# Side-chain swaps in a nanobody against a transposase zinc-ribbon protein

The target is the transposase zinc-ribbon domain-containing protein of Macrococcus equipercicus.

Target sequence: MIHDFHHVSDNISFQSVKKGLRCPSCQLISDFNCHQRLFLCLSCRTIISIDQLFVQAAKEYLLIYPDRKMTKSAMYQWCNKKIPPAKIALLLKQHFKNEGRTKGTYYLELNIP

Starting nanobody, numbered sequentially along the chain: QVQLVESGGGSVQAGGSLRLSCAASGSIFLAFSMGWFRQAPGKEREGVAALNLVRGTTYYADSVKGRFTVSLDNAKNTVYLQMNSLKPEDTALYYCAAATRYTARLLRPESYNYWGQGTQVTVSA

Backbone model:
């Protein structure tokens, strides 16, 4: 019987991982003041668009959890509930390719040639 | 400034185990990742295992997956590399490294700006 050493998990579970929005300037999981589409990092005071902040977070999620589907619910939790679910749905549709049916909708990175 | 001191190297027979330690001091709270690298004579330094300290995730070179485990003791500011099922090709000088810039390329030596002096690991057939 051959033991498959390459299937030993080396990633922290999604339930245990530190969730939140990472500032692309100071790299901390930070709190933000939000006004419309702009987020002010409370740690370093950089102003970041919601699009940049969310796309970075989503790409990081996919990198860390390549075997998980990226859904509205997962991204809501991943962002530590700092972005409303309706806004997450819009950002996902705007920046990523949707797949699956209504009940099982998930998102992938765009395959733009 | 970040200061890194490795320990725990030595000689072991193939199939054996070793545990490396990397004690970190100074401005270690500025590090976003820590990693283990190795360099055999005549070869380039290569990434072995790393920690993303922001998210708490781990990364491994394919050659060590399932055999090596990287971990952190926050109370002691010490990173460990548990090496099991050692092979002669694991023989190398092992370095601990820290990055104070955020990186997605955790196993690339170019991503790291603080380095230890290294500890030798020798695995005999």
């Amino acid at each position: 019987m051959i033991h498959d050493f390459h299937h030993v998990s080396d990633n922290i579970s999604f339930q245990s991982v530190k969730k939140g929005l990472r500032c692309p300037s100071c790299q901390l999981i930070s709190d933000f003041n939000c006004h419309q589409r702009l987020f002010l990092c409370l740690s370093c005071r950089t102003i970041i668009s919601i699009d940049q902040l969310f796309v970075q977070a989503a790409k990081e999620y996919l990198l860390i959890y390549p075997d998980r589907k990226m859904t509205k619910s997962a991204m809501y939790q991943w962002c530590n509930k700092k972005i409303p679910p309706a806004k997450i749905a819009l950002l996902l549709k705007q920046h990523f390719k949707n797949e699956g049916r209504t009940k099982g909708t998930y998102y992938l990175e765009l395959n733009i040639p | 400034q970040v200061q890194l001191v490795e320990s725990g190297g030595g000689s072991v027979q193939a199939g054996g185990s070793l545990r490396l330690s990397c004690a970190a001091s100074g401005s270690i709270f500025l590090a976003f990742s820590m990693g283990w690298f190795r360099q055999a004579p005549g070869k380039e330094r290569e990434g072995v295992a790393a920690l993303n300290l922001v998210r708490g995730t781990t990364y491994y070179a394919d050659s060590v997956k399932g055999r090596f485990t990287v971990s952190l003791d926050n109370a002691k500011n010490t990173v460990y590399l548990q090496m099991n099922s050692l092979k002669p090709e694991d023989t190398a000088l092992y370095y601990c490294a820290a990055a104070t810039r955020y990186t997605a390329r955790l196993l690339r030596p170019e991503s790291y700006n603080y380095w230890g002096q290294g500890t030798q690991v020798t695995v005999s057939a």

All structures and binding outcomes here are computed predictions, not measurements.

## R55→Y/Y102→S

The predicted verdict on R55→Y/Y102→S is a loss. In the starting binder, R55 in CDR2 forms a salt bridge with target E60 and hydrogen-bonds to the backbone of K18 and G20, while Y102 in CDR3 also bonds to E60. Tyrosine lacks arginine's charge and serine lacks tyrosine's reach, which may explain why no reliable pose emerges. The starting design remains the parent, the best so far, on which new swaps are made.

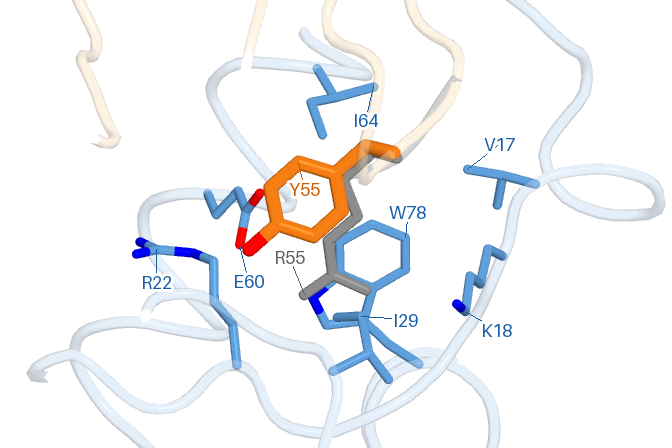
R55→Y laid onto the parent's pose, with the old side chain gray, the new one orange, and target residues including K18, E60 and W78 blue. Only one of the repeated predictions is pictured each time, with dashes for its possible hydrogen bonds; the discussion ignores those that don't recur across predictions.

## R101→K/Y102→L

In the R101→K/Y102→L variant, predicted binding is roughly preserved. Binder position 101 makes no consistent contact either way. As the pose shifts, L102 trades tyrosine's hydrogen bond and packing against target R22 and Q27 for packing against E60 and L63, and binder Y59 meets target V8. The new contacts may offset those lost, but the parent stays.

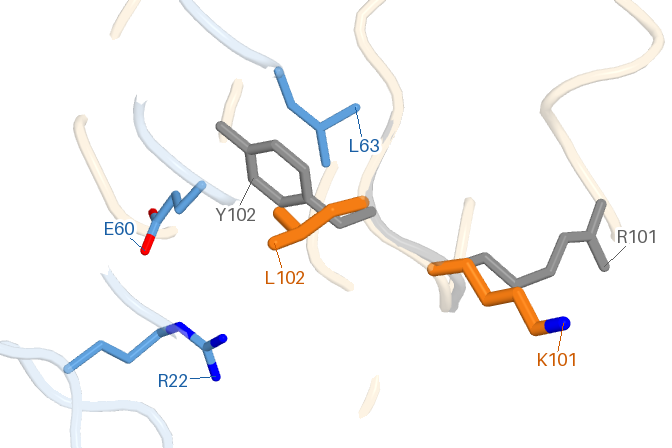
Y102→L/R101→K with target R22, E60 and L63, the old binder laid onto the new pose.

## T57→V/Y59→S

The predicted affinity of T57→V/Y59→S exceeds the parent's. Valine replaces threonine's hydroxyl with a methyl and touches target I64 as well as I12, plausibly a better match for these nonpolar neighbors. Binder position 59 goes from grazing target I64 to grazing D10, and in the shifted pose R55 adds a backbone-to-backbone hydrogen bond with target K18. Both CDR2 swaps carry forward, sharing the credit.

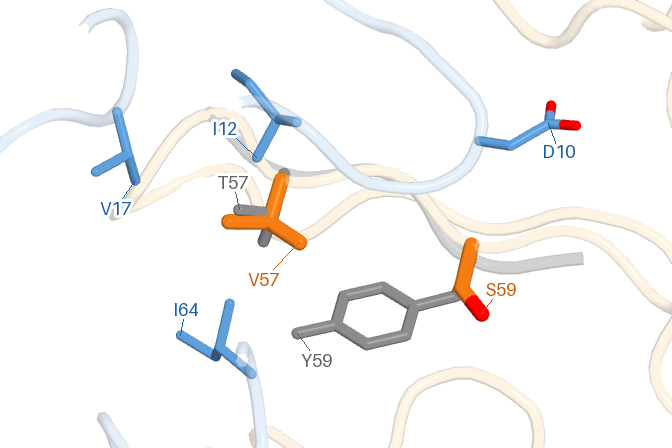
T57→V/Y59→S with target D10, I12, V17 and I64.

## V57→K/Y102→L

Once V57→K/Y102→L is made, the modelled interaction is severely undermined, and the binder cannot be placed reliably. Lysine brings a charge to where valine lies against target I12 and I64. Since L102 is tolerated in an earlier variant, K57 is the likelier cause, although the parent has changed since then.

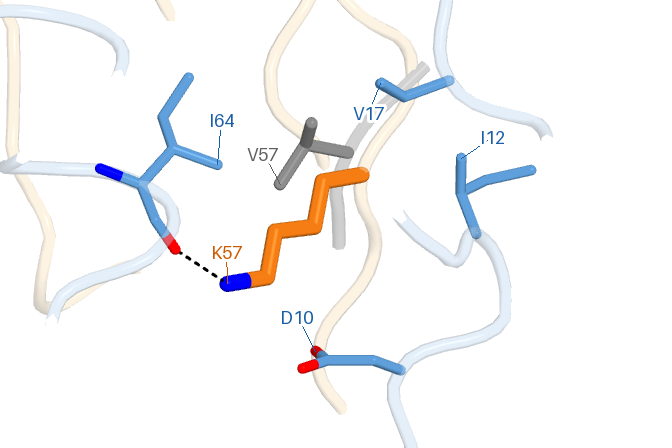
V57→K with target D10, I12, V17 and I64.

## V54→Y/Y102→D

For V54→Y/Y102→D, the computed verdict is a large loss, with no trustworthy pose. Tyrosine may be too bulky where binder V54 meets target I29, and aspartate at 102 would put a negative charge near target E60. Either could be responsible.

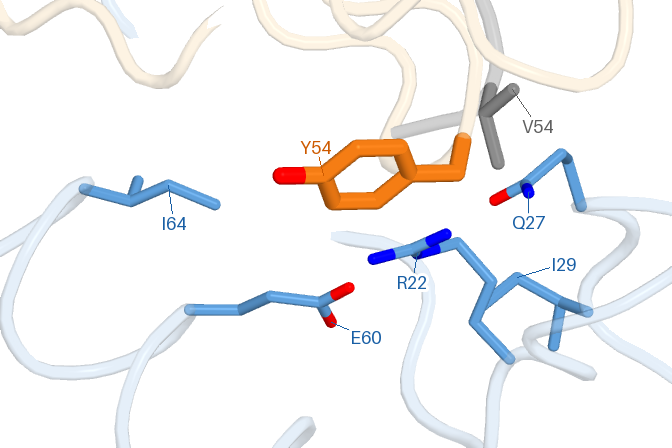
V54→Y with target R22, Q27 and I29.

## F32→E/V54→P

In the F32→E/V54→P variant, predicted binding weakens. The parent rests F32, in CDR1, on target Q27, and V54 on target I29. Glutamate gives up a flat packing surface and proline constrains the CDR2 backbone, but the pose is too uncertain to show which matters.

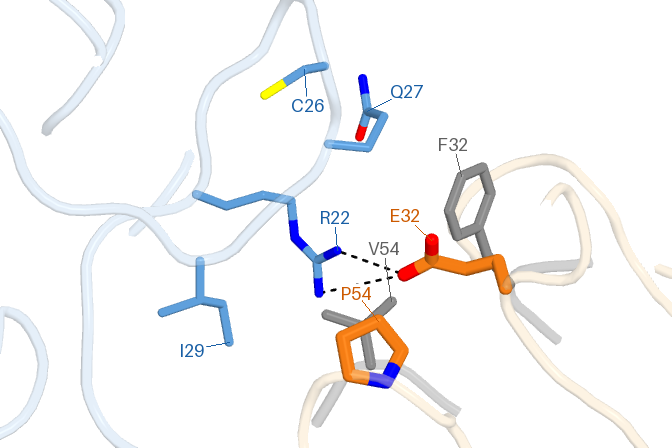
V54→P/F32→E with target R22, C26, Q27 and I29.

## L51→M/R55→L

The expected affinity of L51→M/R55→L trails the parent's by far, and no dependable pose is found. Binder L51 has no regular contact to lose, so suspicion falls on position 55. Leucine might still pack against target I29 and W78, but its side chain can form neither a salt bridge nor hydrogen bonds.

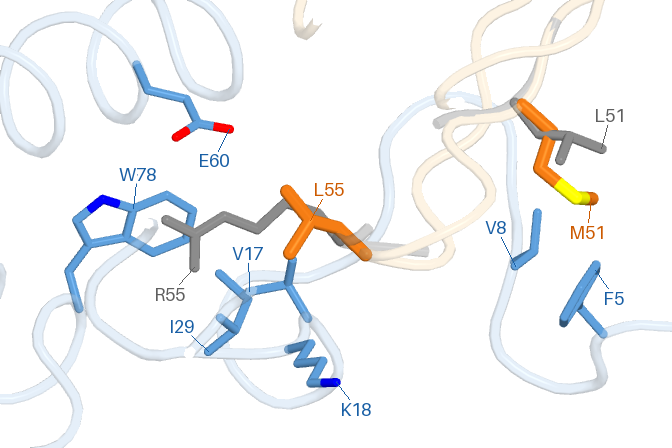
R55→L/L51→M laid onto the parent's pose, with target K18, I29, E60 and W78.

## V54→F/Y102→R

With V54→F/Y102→R in place, the predicted interaction is badly undermined and the pose becomes uncertain. A ring again replaces the compact valine beside target I29. Arginine at binder position 102 could pair with target E60, but it would also approach the positive R22, so crowding and repulsion are both possible.

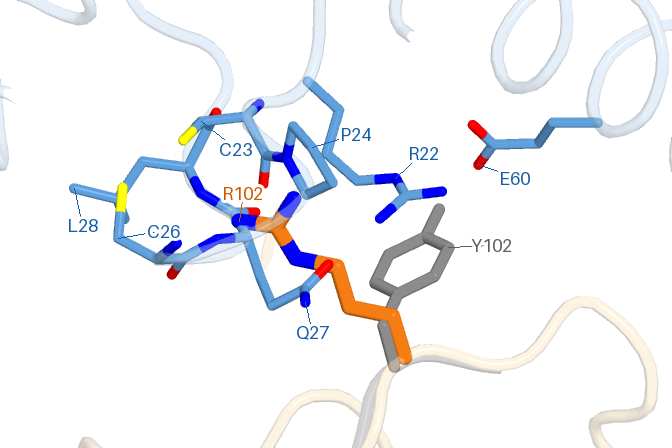
Y102→R laid onto the parent's pose, with target R22, Q27 and E60.

## V57→I/A104→W

The predicted verdict on V57→I/A104→W is a gain. In CDR3, A104 reaches only target L63, whereas tryptophan covers the helical residues E60, L63 and I64 and hydrogen-bonds to E60. A broad ring with an NH donor seems well suited to a nonpolar patch edged by an acid. Binder I57 keeps target I12 and exchanges I64 for V17, and in the shifted pose binder K65 forms a salt bridge with target D10. Neither swap is tested alone, and this variant becomes the parent.

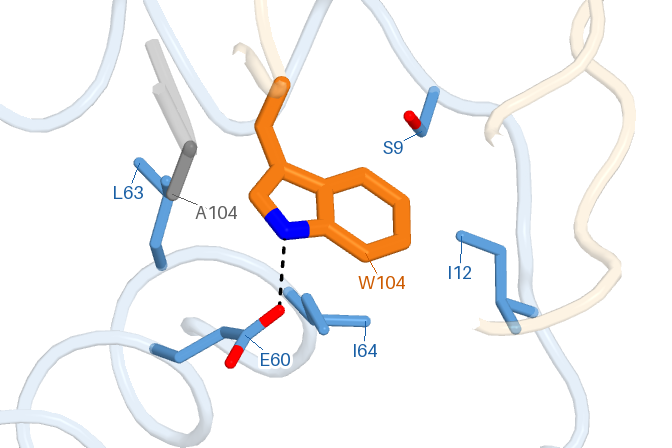
A104→W with target E60, L63 and I64.

## I57→V/R105→Y

In the I57→V/R105→Y variant, the modelled interaction is strengthened. Binder R105 has no stable contact, but tyrosine lies against target V8, which may usefully extend the nonpolar interface. The restored V57 keeps target I12 and V17. Binder S59 gains a hydrogen bond to target S9, and R55 gains packing with target V17, though it also nears the like-charged R22. Both swaps carry forward.

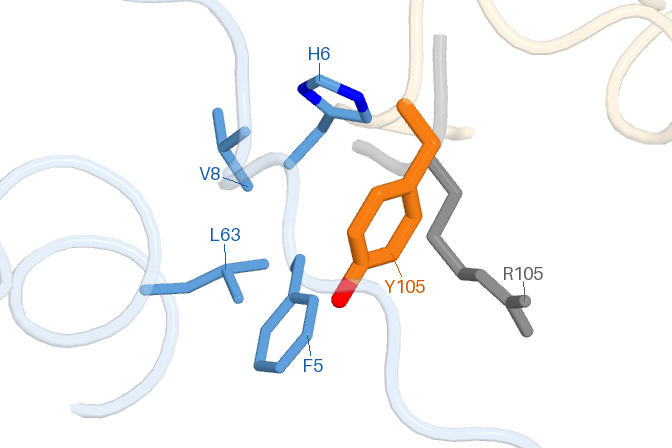
R105→Y with target F5, H6, V8 and L63.

## W104→R/R108→S

The computed affinity of W104→R/R108→S falls far below the parent's. By now W104 touches target V8, I12, E60, L63 and I64. Arginine, in a shifted pose, packs only against I64 and P66 and lacks the E60 hydrogen bond. Binder position 108 goes from no steady contact to brushing target H6, so losing tryptophan is the more plausible cause.

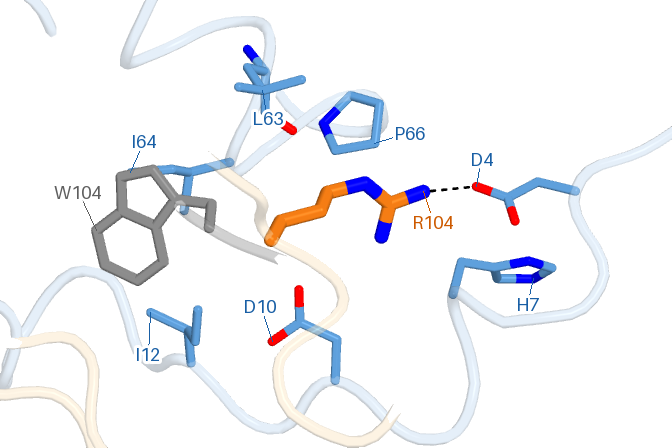
W104→R with target I12, L63, I64 and P66.

## W104→L/Y105→D

Once W104→L/Y105→D is made, predicted binding is weakened. Leucine holds on to the target helix at E60, L63 and I64, but loses V8, I12 and the hydrogen bond. Binder D105 gives up target V8 and only skims H6. Both swaps withdraw packing from the same target loop, which probably contributes.

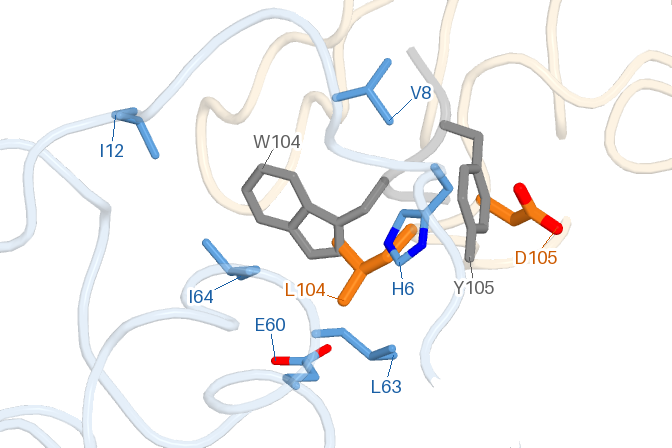
W104→L/Y105→D with target H6, V8, I12, E60, L63 and I64.

## Y102→M/Y105→L

For Y102→M/Y105→L, the modelled verdict is a loss. Methionine retains target R22 and Q27 but no longer engages E60, which the tolerated leucine at 102 still touches. The pose shifts, binder L105 meets target D4 instead of V8, and W104 loses target I12, so the cost may be spread over several contacts.

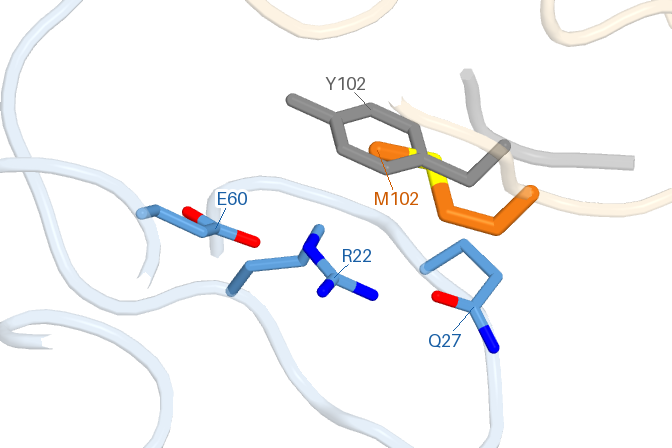
Y102→M with target R22, Q27 and E60.

## S59→H/W104→Y

In the S59→H/W104→Y variant, the predicted interaction is greatly weakened. Histidine exchanges serine's hydrogen bond to target S9 for packing against V8. Binder Y104 packs only against target E60, without bonding to it. An aromatic ring alone seems insufficient here, although H59 may share the blame.

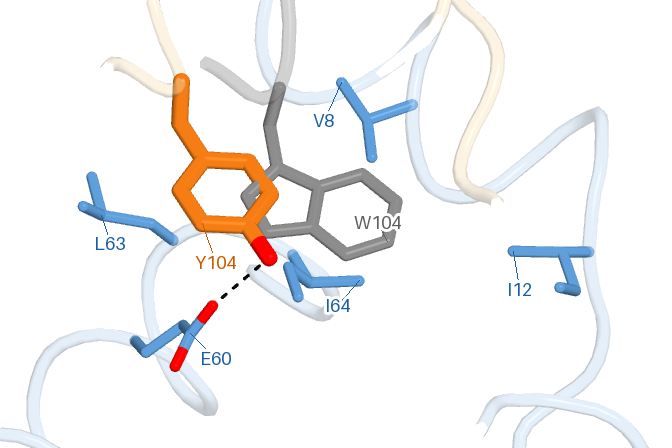
W104→Y with target V8, I12, E60, L63 and I64.

## V57→F/Y105→F

The predicted affinity of V57→F/Y105→F trails the parent's. Binder F57 keeps target I12 but loses V17, F105 merely grazes target V8 and L63, and W104 comes away from I12. The bulk at 57 may disturb the fit. Y105 shows no hydrogen bond to the target, so the contacts do not explain any role for its hydroxyl.

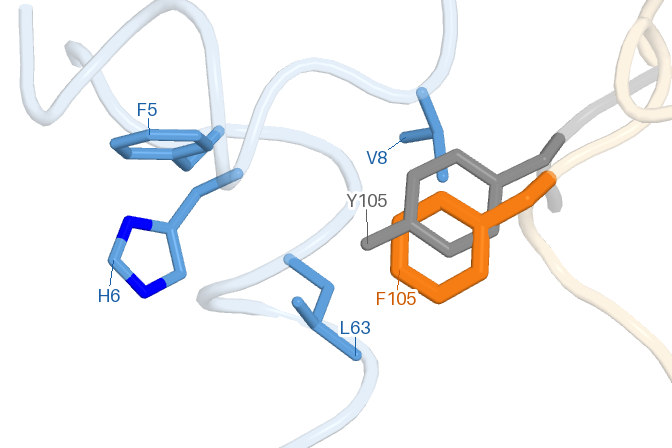
Y105→F with target F5, H6, V8 and L63.

## Y102→V/L106→V

After Y102→V/L106→V, the computed interaction is sharply undermined. Valine at 102 appears too short, losing target E60 and scarcely reaching R22 and Q27. Binder position 106 loses its faint contact with target S9, and the hydrogen bond from S59 to that serine disappears as the pose shifts.

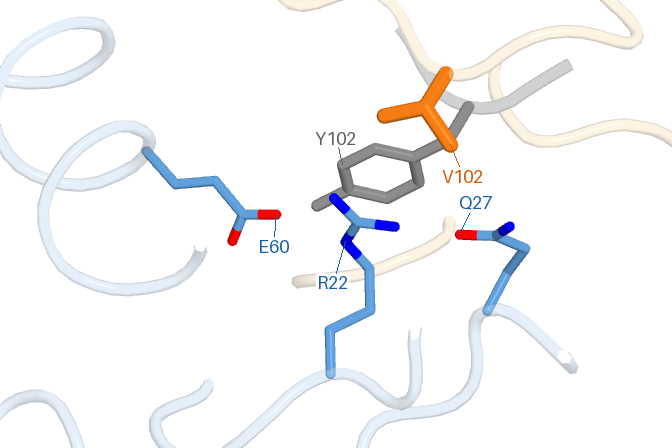
Y102→V with target R22, Q27 and E60.

## R55→K/L106→V

The predicted verdict on R55→K/L106→V is a large loss, leaving no credible pose. Lysine keeps the charge but lacks arginine's flat, branched array of donors, which probably helps it hold target E60 and the K18 and G20 backbone together. However, L106→V also appears in the preceding loss, so lysine cannot be singled out.

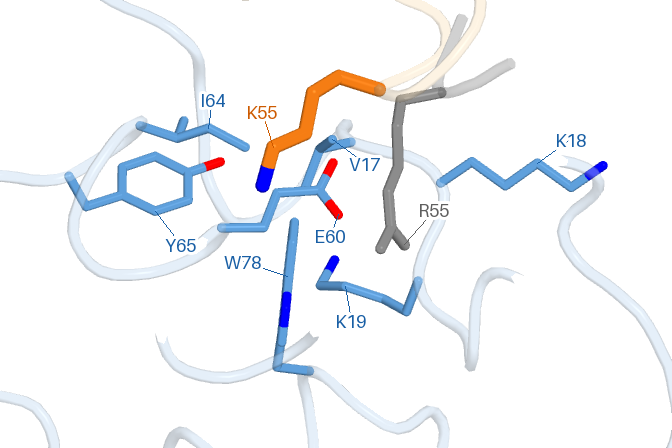
R55→K laid onto the parent's pose, with target K18, E60 and W78.

## R55→I/W104→K

In the R55→I/W104→K variant, expected binding is much weaker, and no clear placement emerges. Isoleucine cannot make arginine's salt bridge, and lysine offers a charged, flexible chain where tryptophan covers nonpolar target residues. Two main anchors are probably lost at once, and the parent stands.

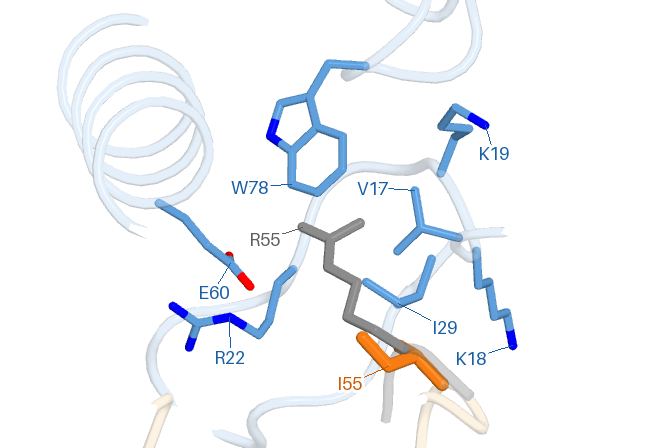
R55→I laid onto the parent's pose, with target V17, K18, I29, E60 and W78.

## What this target wants from a binder

The best design overall carries T57→V/Y59→S/A104→W/R105→Y. It is predicted to bind far better than the start, with a confidently modelled interface.

Final sequence: QVQLVESGGGSVQAGGSLRLSCAASGSIFLAFSMGWFRQAPGKEREGVAALNLVRGVTSYADSVKGRFTVSLDNAKNTVYLQMNSLKPEDTALYYCAAATRYTWYLLRPESYNYWGQGTQVTVSA

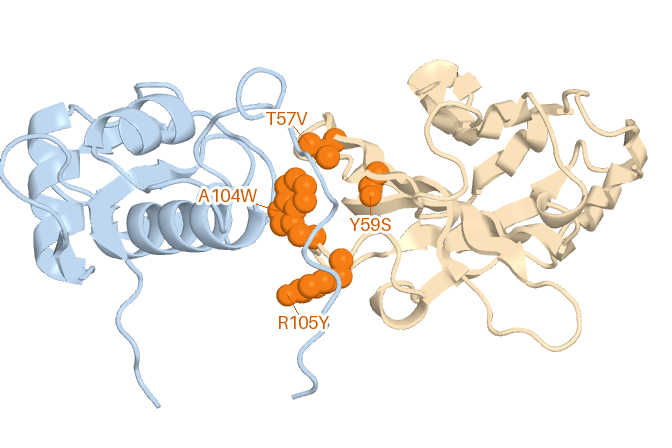
The whole final complex, with the target pale blue, the binder pale orange and side chains that differ from the start as orange spheres.

The predictions favor a binder that surrounds target E60 with polar partners and covers the nonpolar surface beside it. Because every variant pairs two swaps, preferences at single positions are inferences. The main anchors appear to be arginine at 55, which bridges E60 and the target backbone at K18 and G20, and tryptophan at 104, which bonds to E60 while spanning target V8, I12, L63 and I64. Every variant replacing either fares worse, even with lysine for arginine or tyrosine for tryptophan.

Around these anchors, the predictions favor valine or isoleucine at 57 against target I12 and V17, a small polar serine at 59 beside target S9, and tyrosine at 105 on target V8. Tyrosine suits 102, where it reaches target R22, Q27 and E60, although leucine is tolerated in one pairing. Binder F32 and V54 are best retained against target Q27 and I29, respectively.

The predictions disfavor charges at the packing positions 32, 57, 102, 104 and 105, aromatic bulk at 54 or 57, proline at 54, and short side chains at 102.